Biochemist: The target is a thioredoxin family protein from Euryarchaeota: MAIKVINFYQEGCMGCEEQAPILHEVEQNLGITIEEIDAVKNPHYIKEYNLRVTPTTLVIEDDRVRERMEGLVHREDLETAIRRHLPRPLPG

The starting design is a 70-residue minibinder: VKKKTKAEIIEEAKKLAAELAEKYGDTDIEEVSPDILTFRFKDGVFTLYYDGDDFYFLFDPPLYEKLKQQ

A model of the two together, with the target as the first chain:
């Protein structure tokens, strides 16, 4: 439980629709879970993380934002950013 | 620097929406709550959030990119 990866979206967001299948592919490839949060239903995150666009993907470790990716992120870039903060790729 | 009222911020958001609608289709305004307005276009969305002190805009990237080209 070293990091948390969160993707913020809003309904009707075309970039969010494009990002969703990429998130799922990354989850499978890295063996992680990416939490998908509706920023409009949880608006306190907009202020807390200074969200400006959707999709926005954050990598959070120890309650600190380590990566901030705004807009559509290609699979390779998303995987690279997340992998920088994974512990060793060990089972468990 | 003068602090804008909620009404002034909403009017600015509506003006922005009108400009975007010329390029991205009709605007439909959804009041999600008294402090959250979502502006929906054929090709995207943005949301205005007012926390009592400041306002925040949350954009679909295609709309944001097109806005920058103005």
């Amino acid at each position: 439980m070293a990091i948390k990866v969160i993707n913020f979206y809003q309904e009707g967001c075309m970039g969010c629709e494009e990002q969703a299948p990429i998130l799922h592919e990354v989850e499978q490839n890295l063996g992680i879970t990416i939490e998908e949060i509706d920023a409009v239903k949880n608006p306190h995150y907009i202020k807390e993380y200074n969200l400006r666009v959707t999709p926005t993907t954050l990598v959070i470790e120890d309650d600190r934002v380590r990566e901030r990716m705004e807009g559509l992120v290609h699979r390779e870039d998303l995987e690279t950013a997340i992998r920088r903060h994974l512990p060793r790729p060990l089972p468990g | 620097v003068k602090k804008k009222t909620k009404a002034e911020i909403i009017e600015e958001a509506k003006k922005l929406a009108a400009e975007l609608a010329e390029k991205y289709g009709d605007t439909d305004i959804e009041e999600v709550s008294p402090d959250i307005l979502t502006f929906r276009f054929k090709d995207g969305v943005f949301t205005l959030y007012y926390d009592g002190d400041d306002f925040y805009f949350l954009f679909d990237p295609p709309l944001y990119e097109k806005l920058k080209q103005q």

Where do they meet?

Structural biologist: The binder's sheet and second helix lie against the target's loops at Q10 to C13, A39 to V40 and L51 to T54, and its helical stretch from P43 to K47. Every structure and effect on binding here is a computational judgment of a modelled interface, not a measurement.

Biochemist: The first step is D43I, at a binder loop residue that only grazes the target's M14.

Structural biologist: It is predicted to be deleterious. Isoleucine also just grazes M14, and the binder's Y64 loses the target's V53. The added hydrophobic surface apparently finds little to bury against.

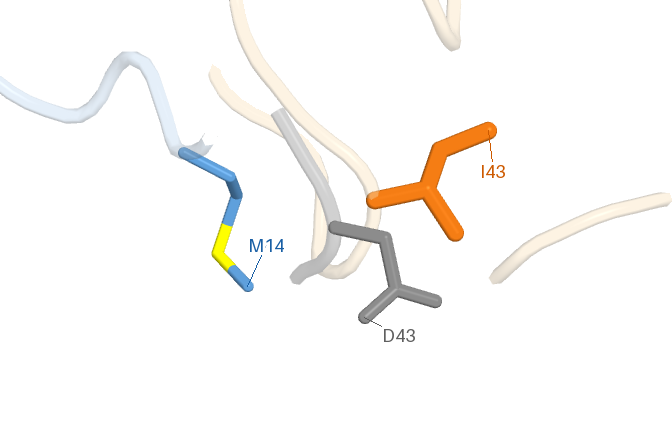
D43I near the target's M14, with the old side chain gray, the new one orange and target residues blue. These views use one predicted model apiece and draw its polar contacts as dashes; the text goes by what most predictions agree on, which may be fewer bonds.

Biochemist: What about F59S? In the binder's fourth strand, F59 makes backbone hydrogen bonds with the target's R52 and T54.

Structural biologist: Predicted binding is unchanged. Serine keeps those bonds, which need no aromatic ring, although neighboring contacts shift.

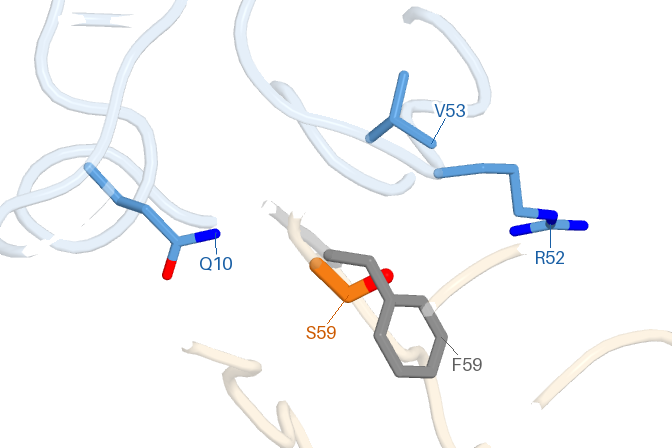
F59S with the target's Q10, R52 and V53.

Biochemist: And F59T, at the same backbone pairing?

Structural biologist: That is predicted to be neutral too. The bonds persist, again suggesting that the main chain does the work.

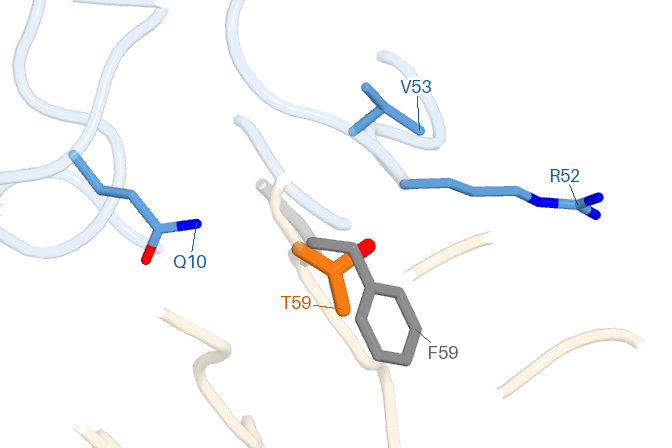
F59T beside the target's Q10, R52 and V53.

Biochemist: F46E changes a third-strand residue that hardly reaches the target's Q10.

Structural biologist: We expect a weaker binder. Glutamate is equally marginal, and the binder's L58 loses the target's I46. Perhaps the phenylalanine supports the binder's own fold.

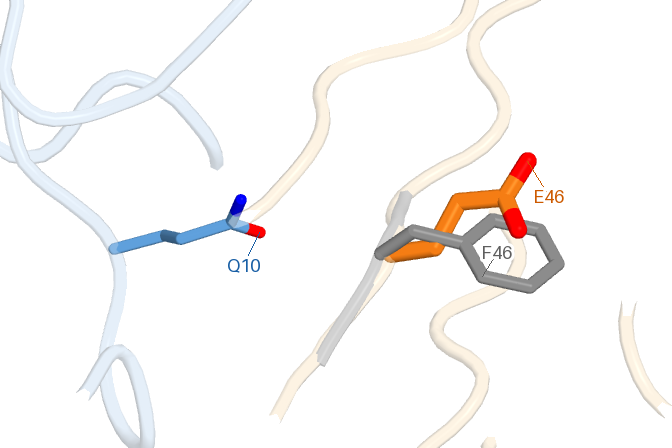
F46E near the target's Q10.

Biochemist: Next is D60P. In the fourth strand, D60 rests against the target's C13 and hydrogen-bonds to its M14 backbone.

Structural biologist: Predicted binding is reduced. Proline loses both contacts and merely brushes the target's V53. Its ring may distort the strand.

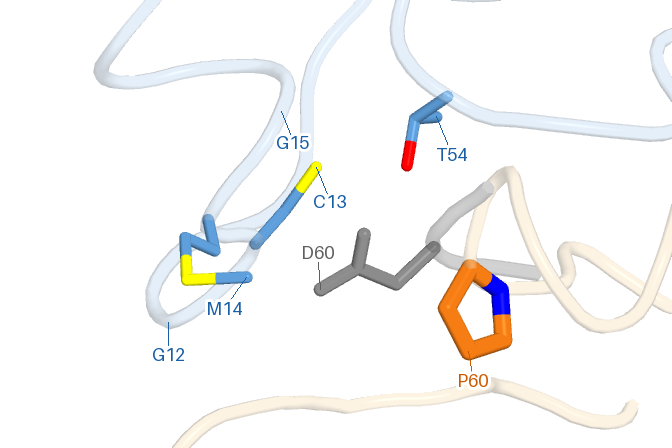
D60P with the target's G12 to G15 and T54.

Biochemist: How does L58M fare? This fourth-strand leucine nestles among the target's Q10, I46 and L51 to T54, and its backbone bonds to Q10.

Structural biologist: The prediction is neutral. Methionine retains all that and reaches the target's A39, so the pocket seems to accept another flexible hydrophobic chain.

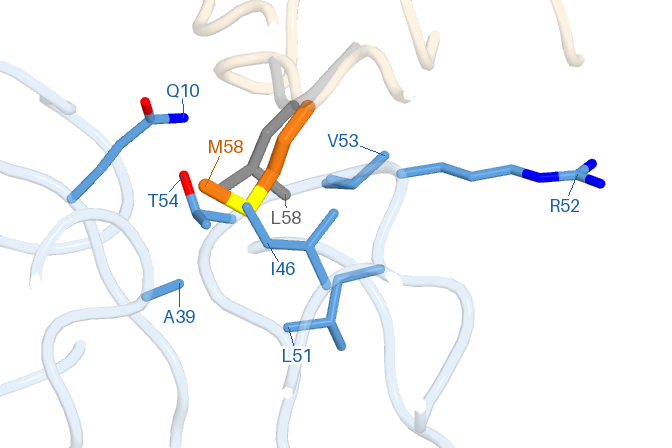
L58M among the target's Q10, A39, I46 and L51 to T54.

Biochemist: P61K is in the binder's second helix, where proline touches the target's T54, P55 and G71.

Structural biologist: It is predicted to be beneficial and becomes the working design. Lysine lies against the target's V53 and G71, hydrogen-bonds to the E70 backbone, and pairs backbone to backbone with T54. That pairing probably matters, since proline has no amide hydrogen to donate.

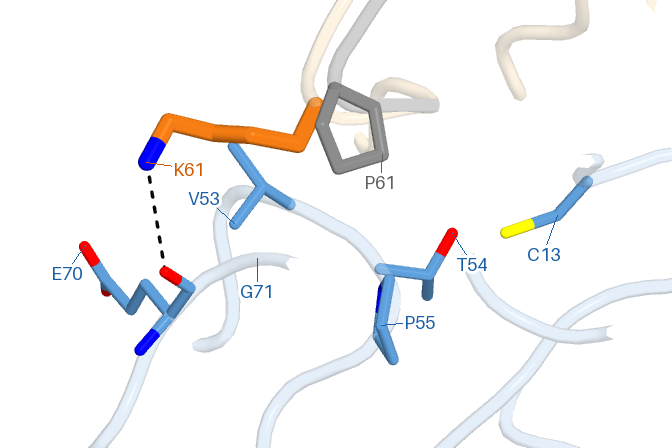
P61K with the target's C13, V53 to P55, E70 and G71.

Biochemist: Then T47P? The third-strand threonine hydrogen-bonds to the target's Q10 and touches its V40.

Structural biologist: Predicted binding is greatly reduced, and the complex cannot be modelled with confidence. Proline removes the hydroxyl and plausibly disrupts the sheet.

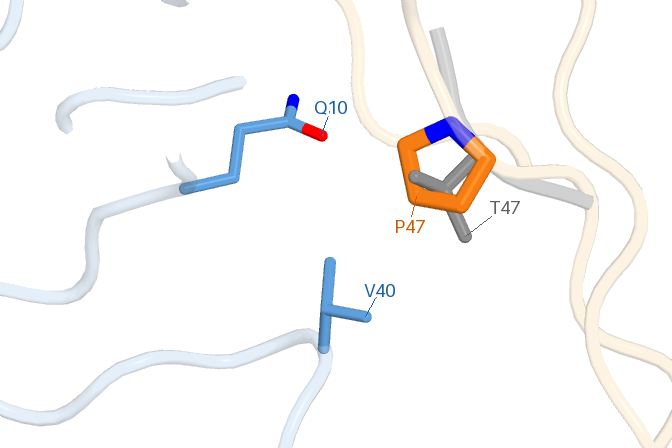
T47P with the target's Q10 and V40.

Biochemist: F59L returns to the residue paired with the target's R52 and T54.

Structural biologist: This one is expected to be a weaker binder. The backbone bonds survive, while the binder's R40 stops leaning on the target's E11. The contacts don't explain why leucine costs something when serine and threonine, tried before P61K, did not.

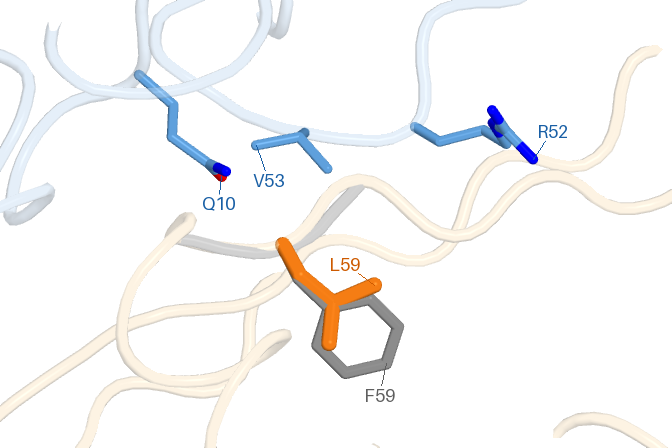
F59L alongside the target's Q10, R52 and V53.

Biochemist: What does K61M do? The lysine touches the target's V53 and G71 and bonds to the T54 and E70 backbones.

Structural biologist: It leaves predicted binding unchanged, so lysine stays. Methionine keeps everything except the E70 bond, suggesting that this bond and the charge are dispensable.

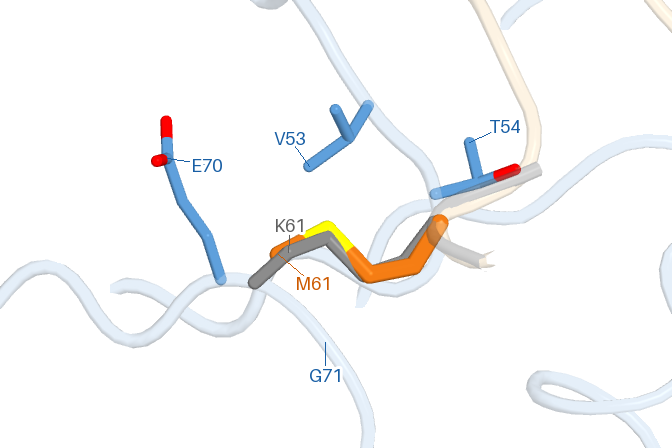
K61M with the target's V53, T54, E70 and G71.

Biochemist: I36V shortens a second-strand side chain that sits on the target's P43.

Structural biologist: Predicted binding is improved, and valine joins the working design. It still sits on P43. The smaller group may fit more comfortably, but the contacts show no clear cause.

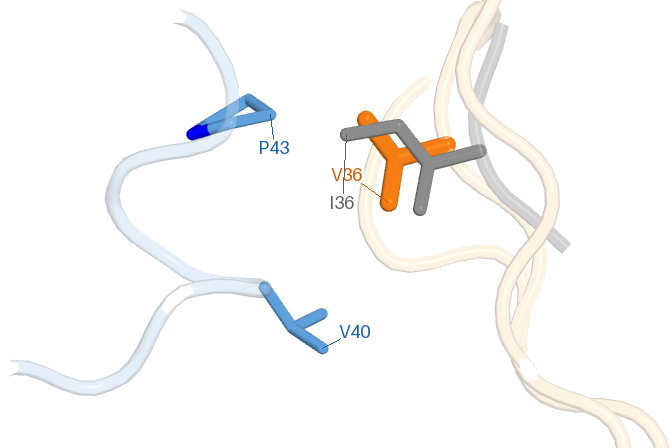
I36V beside the target's V40 and P43.

Biochemist: And L58I, in the pocket formed by the target's Q10, I46 and L51 to T54?

Structural biologist: No change is predicted. Isoleucine gives up packing against Q10 but keeps the backbone bond and the other contacts. Hydrophobic bulk seems to count more than exact shape.

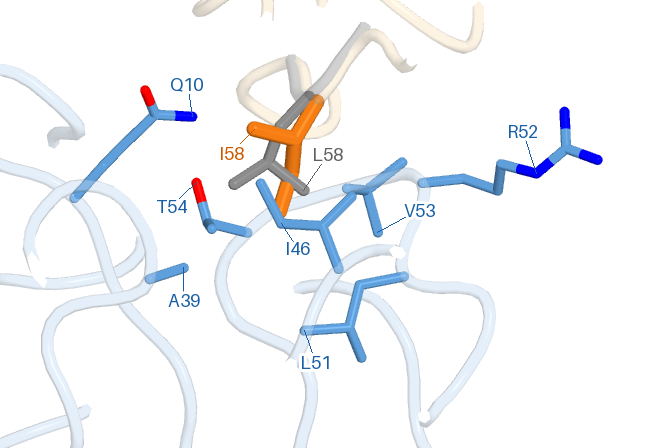
L58I among the target's Q10, A39, I46 and L51 to T54.

Biochemist: Y49K replaces a third-strand tyrosine covering the target's P43, H44 and I46.

Structural biologist: The result is expected to be a much weaker binder. Lysine reaches P43 and I46 but loses H44. A thin, charged chain probably covers this largely nonpolar helical patch poorly, and the target's nearby K47 may repel it.

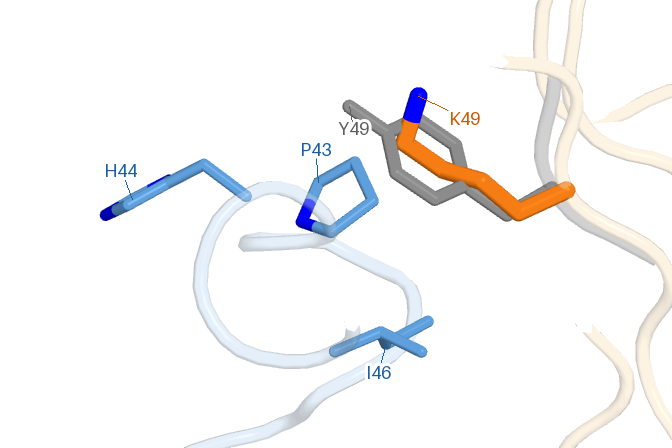
Y49K against the target's P43, H44 and I46.

Biochemist: What about D60S? In the working design, the aspartate just rests on the target's C13.

Structural biologist: It is predicted to be neutral. Serine keeps that contact, though the binder's R40 loses the target's E11. Together with the proline result, this suggests that a small polar residue suffices.

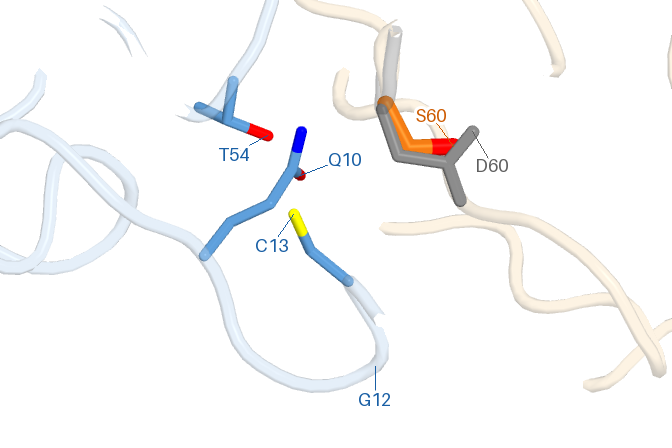
D60S with the target's Q10, G12, C13 and T54.

Biochemist: K61R swaps the lysine that meets the target's V53, T54, E70 and G71.

Structural biologist: Predicted binding is reduced. Arginine makes the same contacts, so they offer no explanation; its bulkier tip may fit less well.

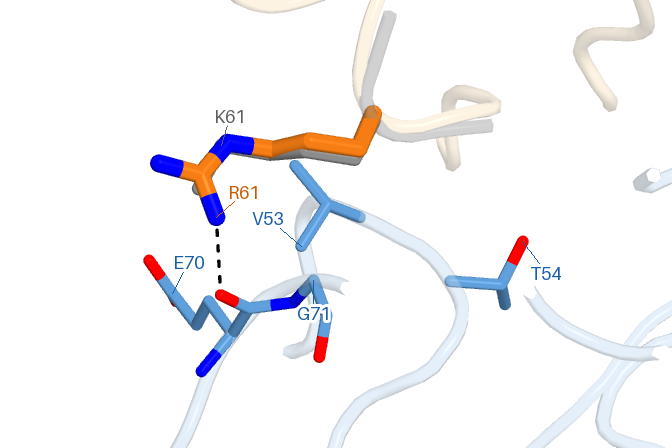
K61R with the target's V53, T54, E70 and G71.

Biochemist: And K61D, starting from those same lysine contacts?

Structural biologist: That is predicted to be deleterious. Aspartate keeps the target's T54 and G71 and bonds to its L72 backbone, but loses V53 and E70. Across the variants, a long, slender chain seems to suit this spot best.

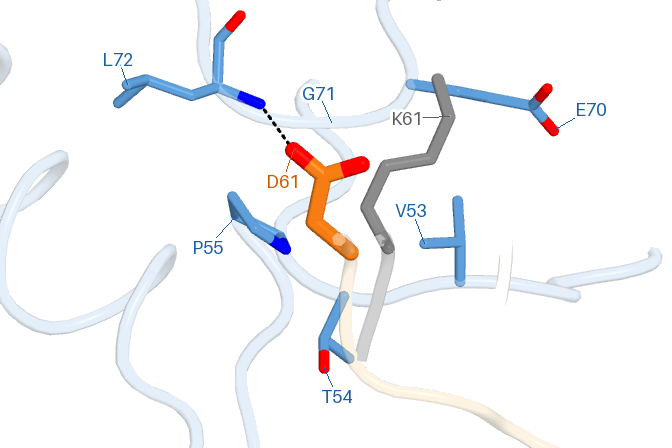
K61D with the target's V53 to P55 and E70 to L72.

Biochemist: V45N alters a third-strand valine tucked against the target's Q10, G12 and C13.

Structural biologist: Predicted binding drops sharply. Asparagine trades that packing for a hydrogen bond to Q10, while the binder's T47 and L58 lose their own bonds to it. The new amide may compete for Q10 and unsettle the network.

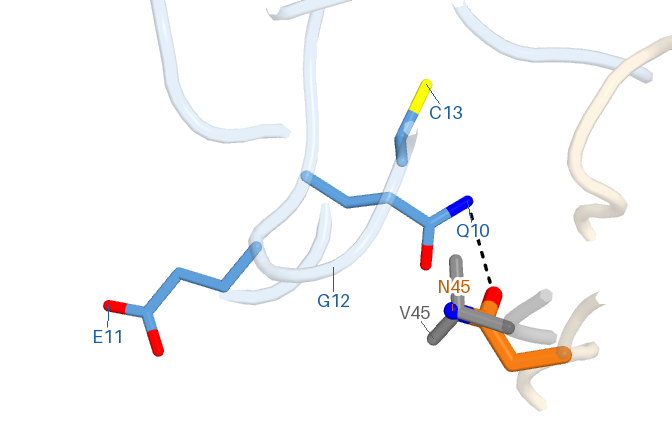
V45N against the target's Q10 to C13.

Biochemist: G44R adds a side chain in a binder loop that only skims the target's G12.

Structural biologist: We expect a stronger binder, so the mutation is kept. Arginine itself still only skims G12, but the binder's D43 now settles against the target's M14. The benefit may be indirect, through the loop's shape.

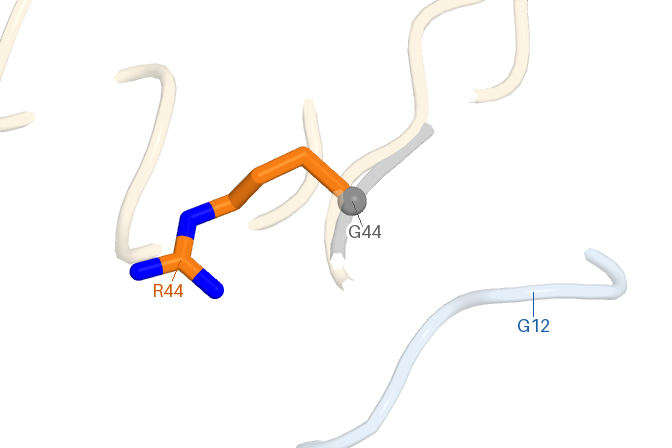
G44R near the target's G12.

Biochemist: Which design comes out best overall?

Structural biologist: I36V/G44R/P61K, which has a confidently modelled interface and is predicted to bind far better than the start: VKKKTKAEIIEEAKKLAAELAEKYGDTDIEEVSPDVLTFRFKDRVFTLYYDGDDFYFLFDKPLYEKLKQQ

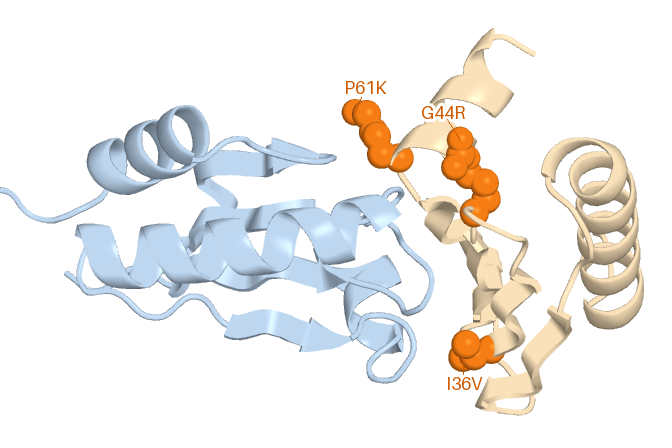
The final complex, with the target pale blue, the binder pale orange and the changed side chains as orange spheres.

Biochemist: So what does this target want from a binder?

Structural biologist: The predictions favor a sheet that combines hydrophobic packing with backbone pairing. Binder V45 and T47 hold the target's Q10 region, Y49 gives its helix an aromatic cover, and position 58 fills the neighboring pocket with leucine, methionine or isoleucine. Positions 59 and 61 pair with the target's R52 and T54 backbone. Phenylalanine, serine or threonine suits 59, a small polar residue suits 60, and lysine or methionine suits 61. At the edges, valine is favored at 36 and arginine at 44. The final model also has salt bridges from binder R40 and D51 to target E11 and K47, though neither position was varied.

The predictions most strongly disfavor asparagine at 45, proline at 47 and lysine at 49. They also argue against isoleucine at 43, glutamate at 46, leucine at 59, proline at 60 or 61, and arginine or aspartate at 61.